The site on this target, a bacterial polymerase beta nucleotidyltransferase domain-containing protein, poses a mixed chemical problem. A helix rich in charged side chains lies beside a strand and a loop bearing nonpolar ones, and an antibody Fv has to cover both while compensating for the water it strips from polar groups. All structures and binding outcomes here are a model's estimates, not measurements.

Target: MPKNGATAFGLSDDTWLQIRQTLAQYPQIEQAILYGSRAKGNYKPGSDIDLTLKGAQLDMGLLGDIEQSLDDLLLPYEIDLSLYAQLNHAELTDHIDRVGQVIYQR

Starting Fv: VH: EVQLVQSGAEVKKPGESLKISCKGSGYTLAVKYIGWVRQMPGKGLEWMGDIDRKDSDKYYSEKFKVQVTISADKSISTAYLQWSSLKASDTAMYYCARFPRLNSGGDDYWGQGTLVTVSS VL: DIVMTQTPLSLSVTPGQPASISCRSSQSYENISIFINLHWYLQKPGQSPQLLIYEVDKLGEGVPDRFSGSGSGTDFTLKISRVEAEDVGVYYCMQPFAIRLTFGQGTKVEIK

Computed backbone of the complex, before any changes:
């Protein structure tokens, strides 16, 4: 029988492939970590995609370029993108560390 | 050193209520994310659920979702596992634990276990 | 919930011989999570479980290097290059995918 788009976190395999292929264009990205409601499993169909990036060579200029590349996919989701090393909230990083799911690694 | 210290063994009858505890010491961080694991006599480990104090979220295994209540008291670094009406099939060892986190180098902590015996 | 299936369920090993334990996940989200944060635990007789391997192949603190982990996708393996008497106990794999944790059934390792 056909799968329902067999996904973790409420997104199709094709959506994940597009995201992962876009991230792969940037060798500075070492990991991308999903967090927030999708990682916790309490998302709604239209919930944001909360991603944080790790990589020693990443900076805010690259973050802007990566955001634009993801926006160019024209996905029907908001992608909330950040640099893990730039987060100033211990509580947010604790959340990411507990519930985070690595969806891309170089 | 971080320790998780659990309340003592319990002998109960079917139908009675019970609340067991898991107190963190040495480090308040150790009690932010506390999970509960059941081990029936001679059987394997079963994750029951956990609590994230920061989000006030509770995460239950589907098997245990309606059987137990997980809670925490942040002010005394204590997590709880609670039954409203025990059954003989609840006889087991119960562990609390903090499982490894992403980006934390594999930190992992387990309580000593609380043996619960339910018999008529 | 994701089911983790261990094989074998019981293993009797001559001291100094190698041992290998497999763990298979029921879920195959092959392009979604590159890291299944698969962990291995050892529960020695009468003790709480202790972390042996975290994140597939990383040794826990104080764990001897005769232990190793490997795997990808849905299939994971714990190896002991030379079994010693202190390695007796029950080994569990555990995955925390989407914060719904599950343990394998356990593999009892004995010395014959």
């Amino acid at each position: 029988m056909p799968k329902n788009g067999a996904t973790a976190f409420g997104l199709s395999d094709d959506t994940w492939l597009q995201i992962r292929q876009t991230l792969a264009q940037y060798p500075q990205i070492e990991q991308a970590i999903l967090y927030g409601s999708r990682a916790k499993g309490n998302y709604k169909p239209g919930s944001d995609i909360d991603l944080t990036l790790k990589g020693a060579q990443l900076d805010m200029g690259l973050l802007g370029d990566i955001e634009q590349s993801l926006d160019d996919l024209l996905l029907p989701y908001e992608i909330d993108l950040s640099l893990y090393a730039q987060l100033n909230h211990a509580e947010l990083t604790d959340h990411i560390d507990r519930v985070g799911q690595v969806i891309y690694q170089r | 050193e971080v320790q998780l210290v659990q309340s003592g063994a319990e002998v109960k009858k079917p139908g009675e209520s019970l609340k067991i505890s898991c107190k963190g010491s040495g480090y308040t961080l150790a009690v932010k994310y506390i999970g509960w694991v059941r081990q029936m006599p001679g059987k394997g480990l079963e994750w029951m659920g956990d609590i994230d104090r920061k989000d006030s979220d509770k995460y239950y295994s589907e098997k245990f979702k309606v059987q137990v209540t997980i809670s925490a008291d942040k002010s005394i670094s204590t997590a709880y596992l609670q039954w409203s009406s025990l059954k003989a099939s609840d006889t087991a060892m119960y562990y609390c634990a903090r499982f490894p986190r992403l980006n934390s180098g594999g930190d992992d902590y387990w309580g000593q276990g609380t043996l619960v015996t339910v018999s008529s | 919930d994701i089911v983790m299936t261990q094989t074998p369920l019981s293993l009797s090993v001559t001291p100094g011989q190698p041992a290998s334990i497999s763990c298979r996940s029921s879920q195959s989200y092959e392009n979604i999570s590159i890291f299944i944060n698969l962990h291995w635990y050892l529960q020695k007789p009468g003790q709480s479980p202790q972390l042996l391997i975290y994140e597939v192949d990383k040794l826990g603190e104080g764990v001897p290097d005769r232990f190793s982990g490997s795997g990808s996708g849905t299939d994971f393996t714990l190896k002991i290059s030379r079994v010693e008497a202190e390695d007796v106990g029950v080994y569990y794999c555990m995955q925390p995918f989407a914060i719904r944790l599950t343990f394998g059934q356990g593999t009892k390792v004995e010395i014959k």

Numbering is sequential along each chain. Binder residues are marked heavy or light, and all others belong to the target. Each trial modifies the working design, the best one so far.

## Trial 1: light S33I and F35N

Benchmarked against the starting design, the light S33I and F35N variant ranks higher for predicted binding. In CDR-L1, light I33 rests against target F9, where serine had no steady contact, while light F97 leaves that ring. Light N35 gives up the phenylalanine's contacts with V102 and Q105. The new nonpolar contact may outweigh these losses, though neither substitution is tested alone. Both are kept.

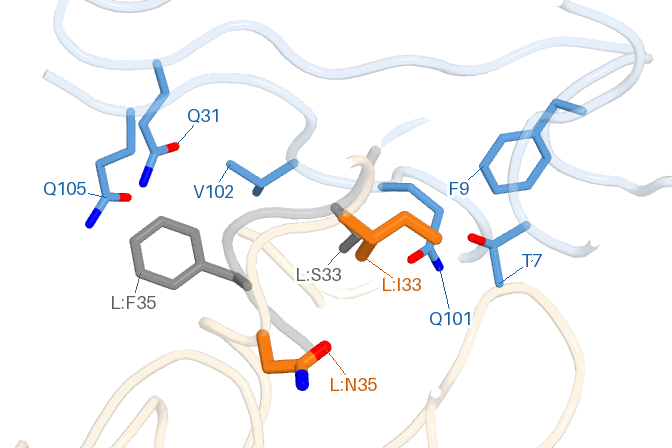
Light S33I and F35N near target F9, V102 and Q105, with old side chains gray, new ones orange and target residues blue. Dashes in these pictures mark polar contacts in a single prediction; the description keeps to bonds found in a majority of the models.

## Trial 2: heavy D50N and N103T

Calculations indicate that heavy D50N with N103T strongly disfavors complex formation. In the working design, heavy D50 in CDR-H2 forms a salt bridge with target R98, and heavy N103 in CDR-H3 hydrogen-bonds to target K54 and D97. Removing the charge and shortening the hydrogen-bonding side chain could disrupt both sites, but the variant cannot be placed reliably enough to tell.

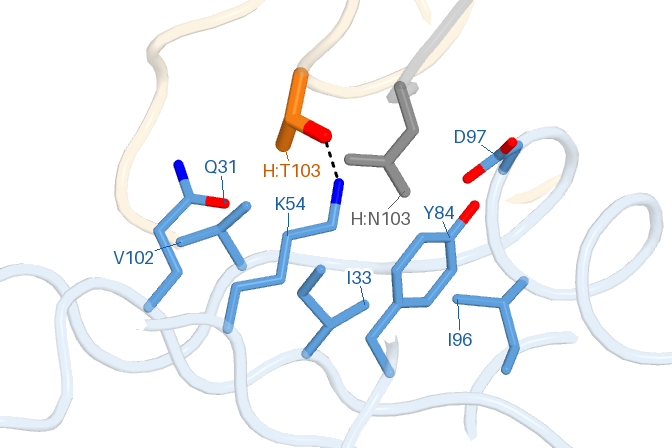
Heavy N103T near target K54, Y84 and D97.

## Trial 3: heavy A30T and K54F

When heavy A30T and K54F enter the working design, predicted binding improves. In CDR-H2, heavy K54 lay against E91 alone, whereas phenylalanine spans H89, E91, L92 and H95. A broad ring plausibly suits these histidine and aliphatic surfaces. Heavy Y33 also gains a backbone hydrogen bond to D94. Heavy T30 in CDR-H1 only grazes E91, though its contribution cannot be separated. Both substitutions carry forward.

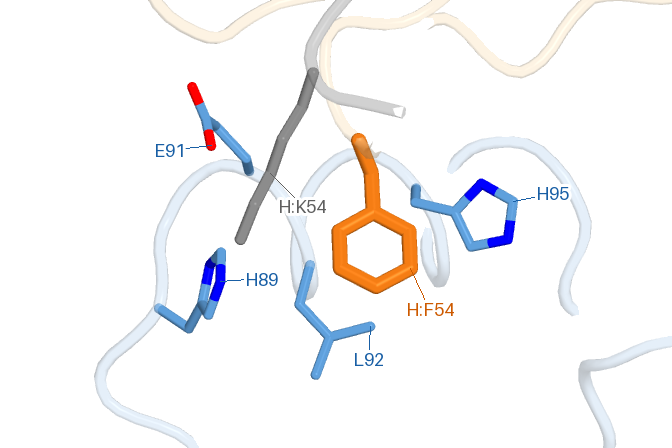
Heavy K54F near target H89, E91, L92 and H95, with the old binder laid onto the new pose.

## Trial 4: heavy V31K and light I99M

If the binder takes heavy V31K and light I99M, the complex is expected to form less readily. Lysine in CDR-H1 loses the valine's contacts with A90 and E91, while methionine in CDR-L3 keeps the isoleucine's partners, K40 and V99. Hydrogen bonds to D94 and H95 also disappear. Either substitution could be responsible, and neither is kept.

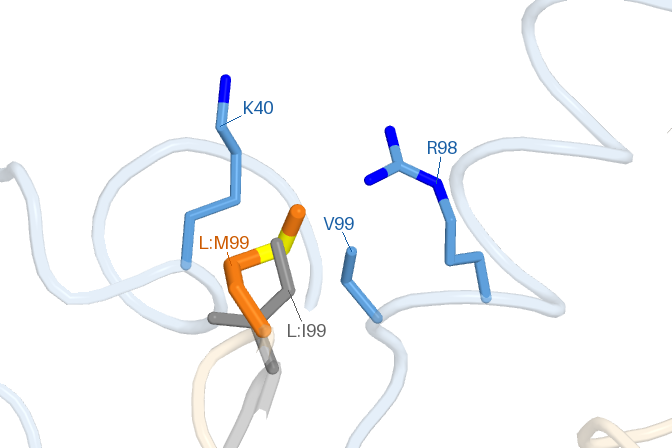
Light I99M near target K40, R98 and V99.

## Trial 5: heavy D50F and light I32T

Against the working design, the heavy D50F and light I32T variant ranks far lower for predicted binding. Phenylalanine forfeits the salt bridge to target R98 and finds no steady partner. Threonine in CDR-L1 retains W16 but loses A8. Both lost charge pairing and reduced nonpolar coverage may contribute.

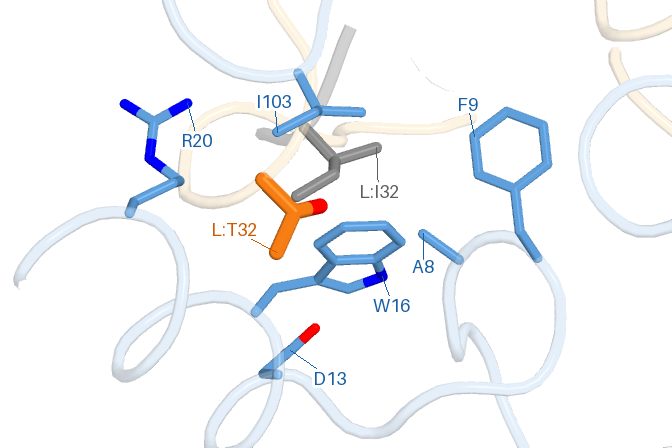
Light I32T near target A8 and W16.

## Trial 6: heavy R53P and D57E

Calculations indicate that heavy R53P with D57E, both in CDR-H2, disfavors complex formation. Proline loses the arginine's contact with E91 and may constrain the loop. The longer glutamate keeps the salt bridge to K40 and adds a hydrogen bond to N42, but abandons target R98 and H95, apparently a poor exchange.

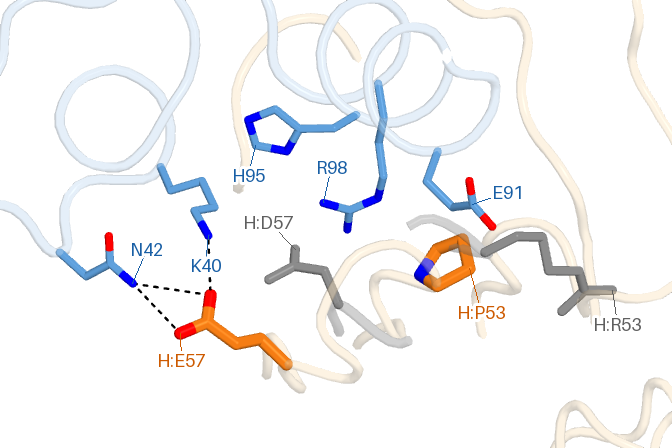
Heavy D57E and R53P near target K40, N42, E91 and R98.

## Trial 7: heavy T30V and light A98L

When heavy T30V and light A98L are introduced, modelled binding weakens. Valine loses the threonine's faint contact with E91. Leucine in CDR-L3 reaches F9, but the alanine's backbone hydrogen bond to Q101 is gone. Heavy R101 also comes close to target R98, so repulsion may add to the cost.

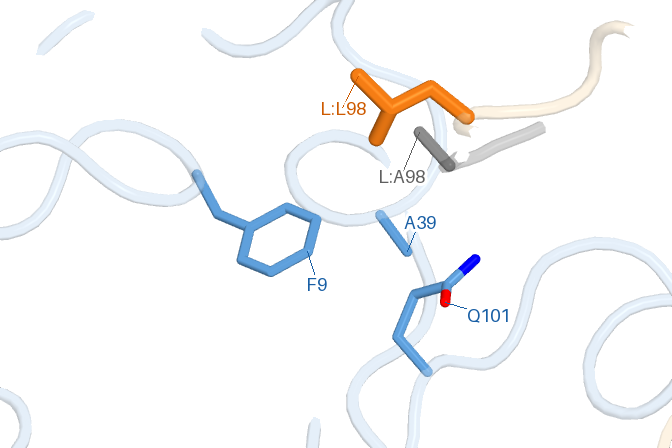
Light A98L near target F9, A39 and Q101.

## Trial 8: heavy F54Y and light I34F

With heavy F54Y and light I34F, the complex is predicted to form about as readily. Tyrosine covers the same patch as heavy F54. Light F34 in CDR-L1 preserves the backbone pairing with V102 and adds I103, while light I32 loses W16. Both positions seem to tolerate these rings, but the working design stays unchanged.

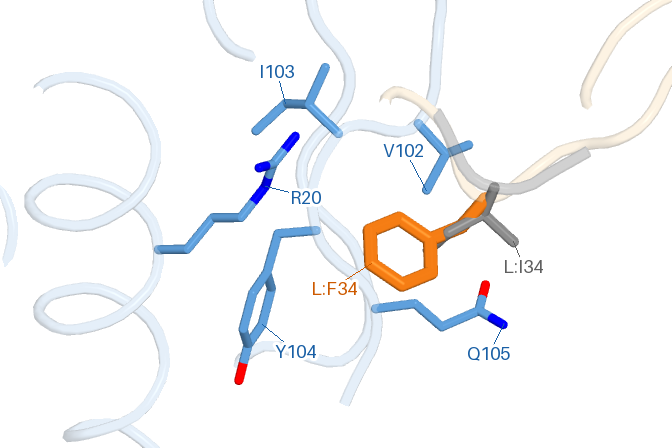
Light I34F near target V102, I103, Y104 and Q105.

## Trial 9: heavy Y33L and N103D

Compared with the working design, the heavy Y33L and N103D variant ranks far lower for computed binding. Leucine in CDR-H1 still meets target R98 but lacks the backbone hydrogen bond to D94. Aspartate forms a salt bridge with target K54 yet loses Y84 and D97. Unlike asparagine, it cannot donate a hydrogen bond to D97 and may repel it.

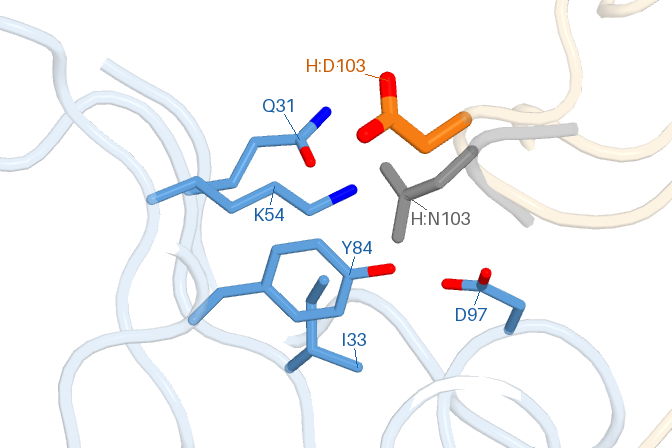
Heavy N103D near target K54, Y84 and D97.

## Trial 10: light I99M

Calculations indicate that light I99M alone disfavors complex formation. Methionine still touches K40 and V99, but heavy Y33 and heavy R98 lose their polar links to target D94, and light I34 loses packing against V102. The stiffer, branched isoleucine may hold the wider interface in better register.

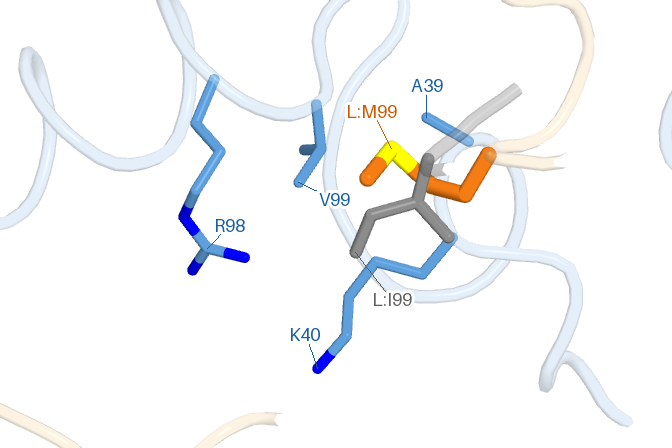
Light I99M near target A39, K40, R98 and V99.

## Trial 11: heavy Y59F and light I32L

Introducing heavy Y59F and light I32L weakens predicted binding. In CDR-H2, tyrosine brushed target K40 and R98, whereas phenylalanine settles against K40 alone. Leucine keeps W16 and trades A8 for F9 and I103. Heavy-chain contacts with H89, D94 and H95 are lost, which may outweigh these local gains.

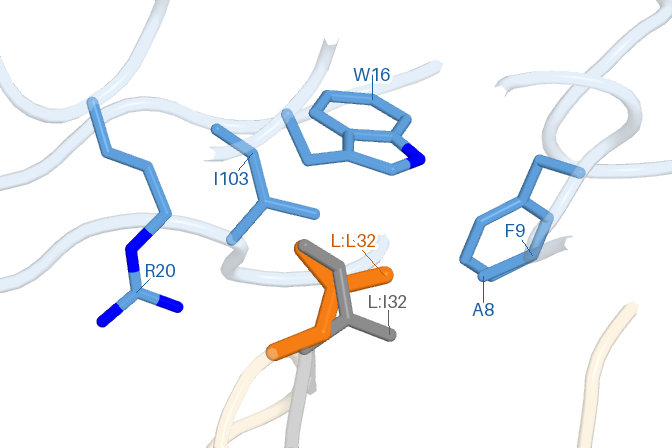
Light I32L near target A8, F9, W16 and I103.

## Trial 12: light N31Y

If the binder takes light N31Y, the complex is expected to form more readily. Asparagine at this CDR-L1 position only skimmed R20. Tyrosine lies against A8 and D13 and hydrogen-bonds to D13, while light I32 picks up R20. A ring with a polar tip seems well matched to this partly nonpolar, partly acidic patch. The substitution is kept.

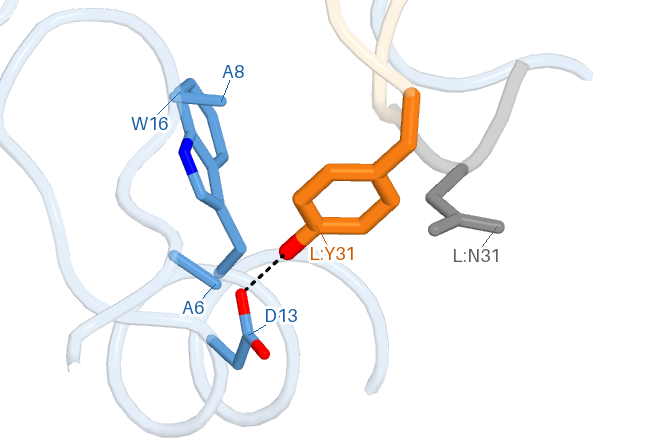
Light N31Y near target A8, D13 and W16.

## Trial 13: heavy V31K and light I36H

Benchmarked against the updated working design, the heavy V31K and light I36H variant ranks far lower for predicted binding. Neither original residue has a steady contact here. Lysine grazes A90 and E91, and histidine in CDR-L1 finds no lasting partner. Neighboring light N35 loses its hydrogen bond and packing with V102, suggesting a loop shift, but direct contacts do not explain so large a drop.

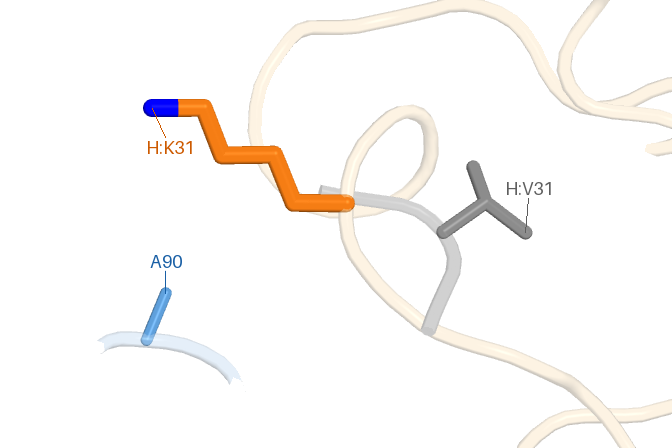
Heavy V31K near target A90, with the old binder laid onto the new pose.

## Trial 14: heavy V31K and light I99M

Calculations indicate that heavy V31K with light I99M, now alongside light Y31, strongly disfavors complex formation. Lysine makes only glancing contact with E91 and D94. Methionine keeps K40 and adds V99 but loses the isoleucine's backbone hydrogen bond to target R98. Contacts with A8, F9 and H95 also fall away, suggesting a disturbance across both chains.

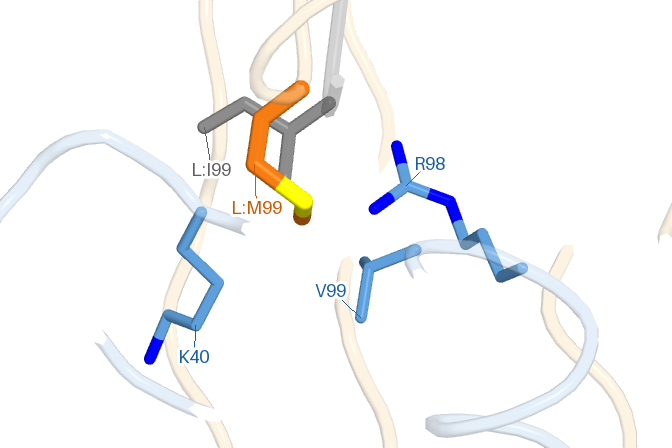
Light I99M near target K40, R98 and V99.

## Trial 15: light I99R

When light I99R enters the working design, predicted binding weakens greatly. Isoleucine sits beside target K40 and R98, where another positive charge would plausibly be repelled. No reliable pose emerges to confirm this, and the substitution is dropped.

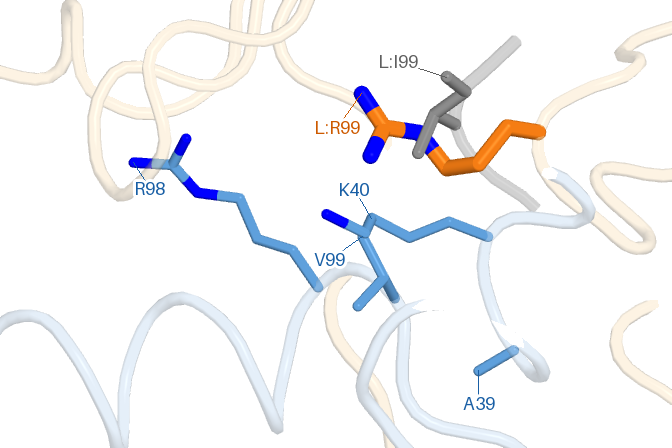
Light I99R near target A39, K40, R98 and V99.

## The resulting design

The best design comes from trial 12 and carries heavy A30T and K54F with light N31Y, S33I and F35N. It ranks far above the start for predicted binding, with moderate confidence in its modelled interface.

Final Fv: VH: EVQLVQSGAEVKKPGESLKISCKGSGYTLTVKYIGWVRQMPGKGLEWMGDIDRFDSDKYYSEKFKVQVTISADKSISTAYLQWSSLKASDTAMYYCARFPRLNSGGDDYWGQGTLVTVSS VL: DIVMTQTPLSLSVTPGQPASISCRSSQSYEYIIININLHWYLQKPGQSPQLLIYEVDKLGEGVPDRFSGSGSGTDFTLKISRVEAEDVGVYYCMQPFAIRLTFGQGTKVEIK

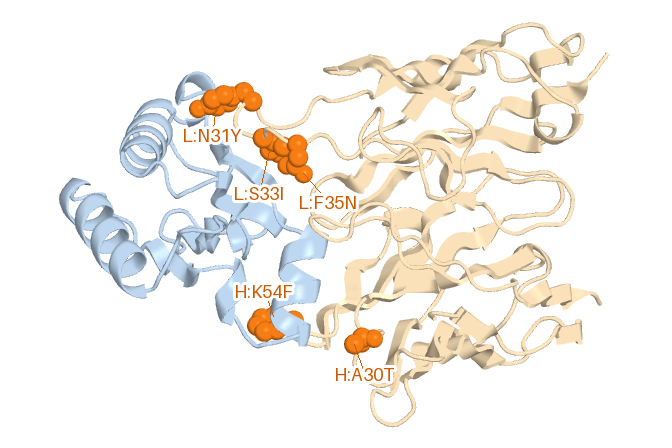
The whole final complex, with the target pale blue, the binder pale orange and side chains that differ from the start as orange spheres.

Around the charged helix, the predictions favor aspartates at heavy 50 and 57 for target R98 and K40, and an aromatic ring at heavy 54 over H89, E91, L92 and H95. They also favor retaining heavy Y33 against D94, heavy L102 against D97 and V102, and the neutral amide of heavy N103 between target K54 and D97. Much of this rests on paired substitutions, and heavy L102 is never varied.

On the light chain, they favor tyrosine at 31 for target D13, isoleucines at 32 and 33 around target F9, a nonpolar residue at 34 along target V102, and isoleucine at 99. They argue against methionine or arginine at light 99 and, less directly, against lysine at heavy 31, removing the charge at heavy 50, or gaining local contacts at the expense of existing hydrogen bonds and salt bridges.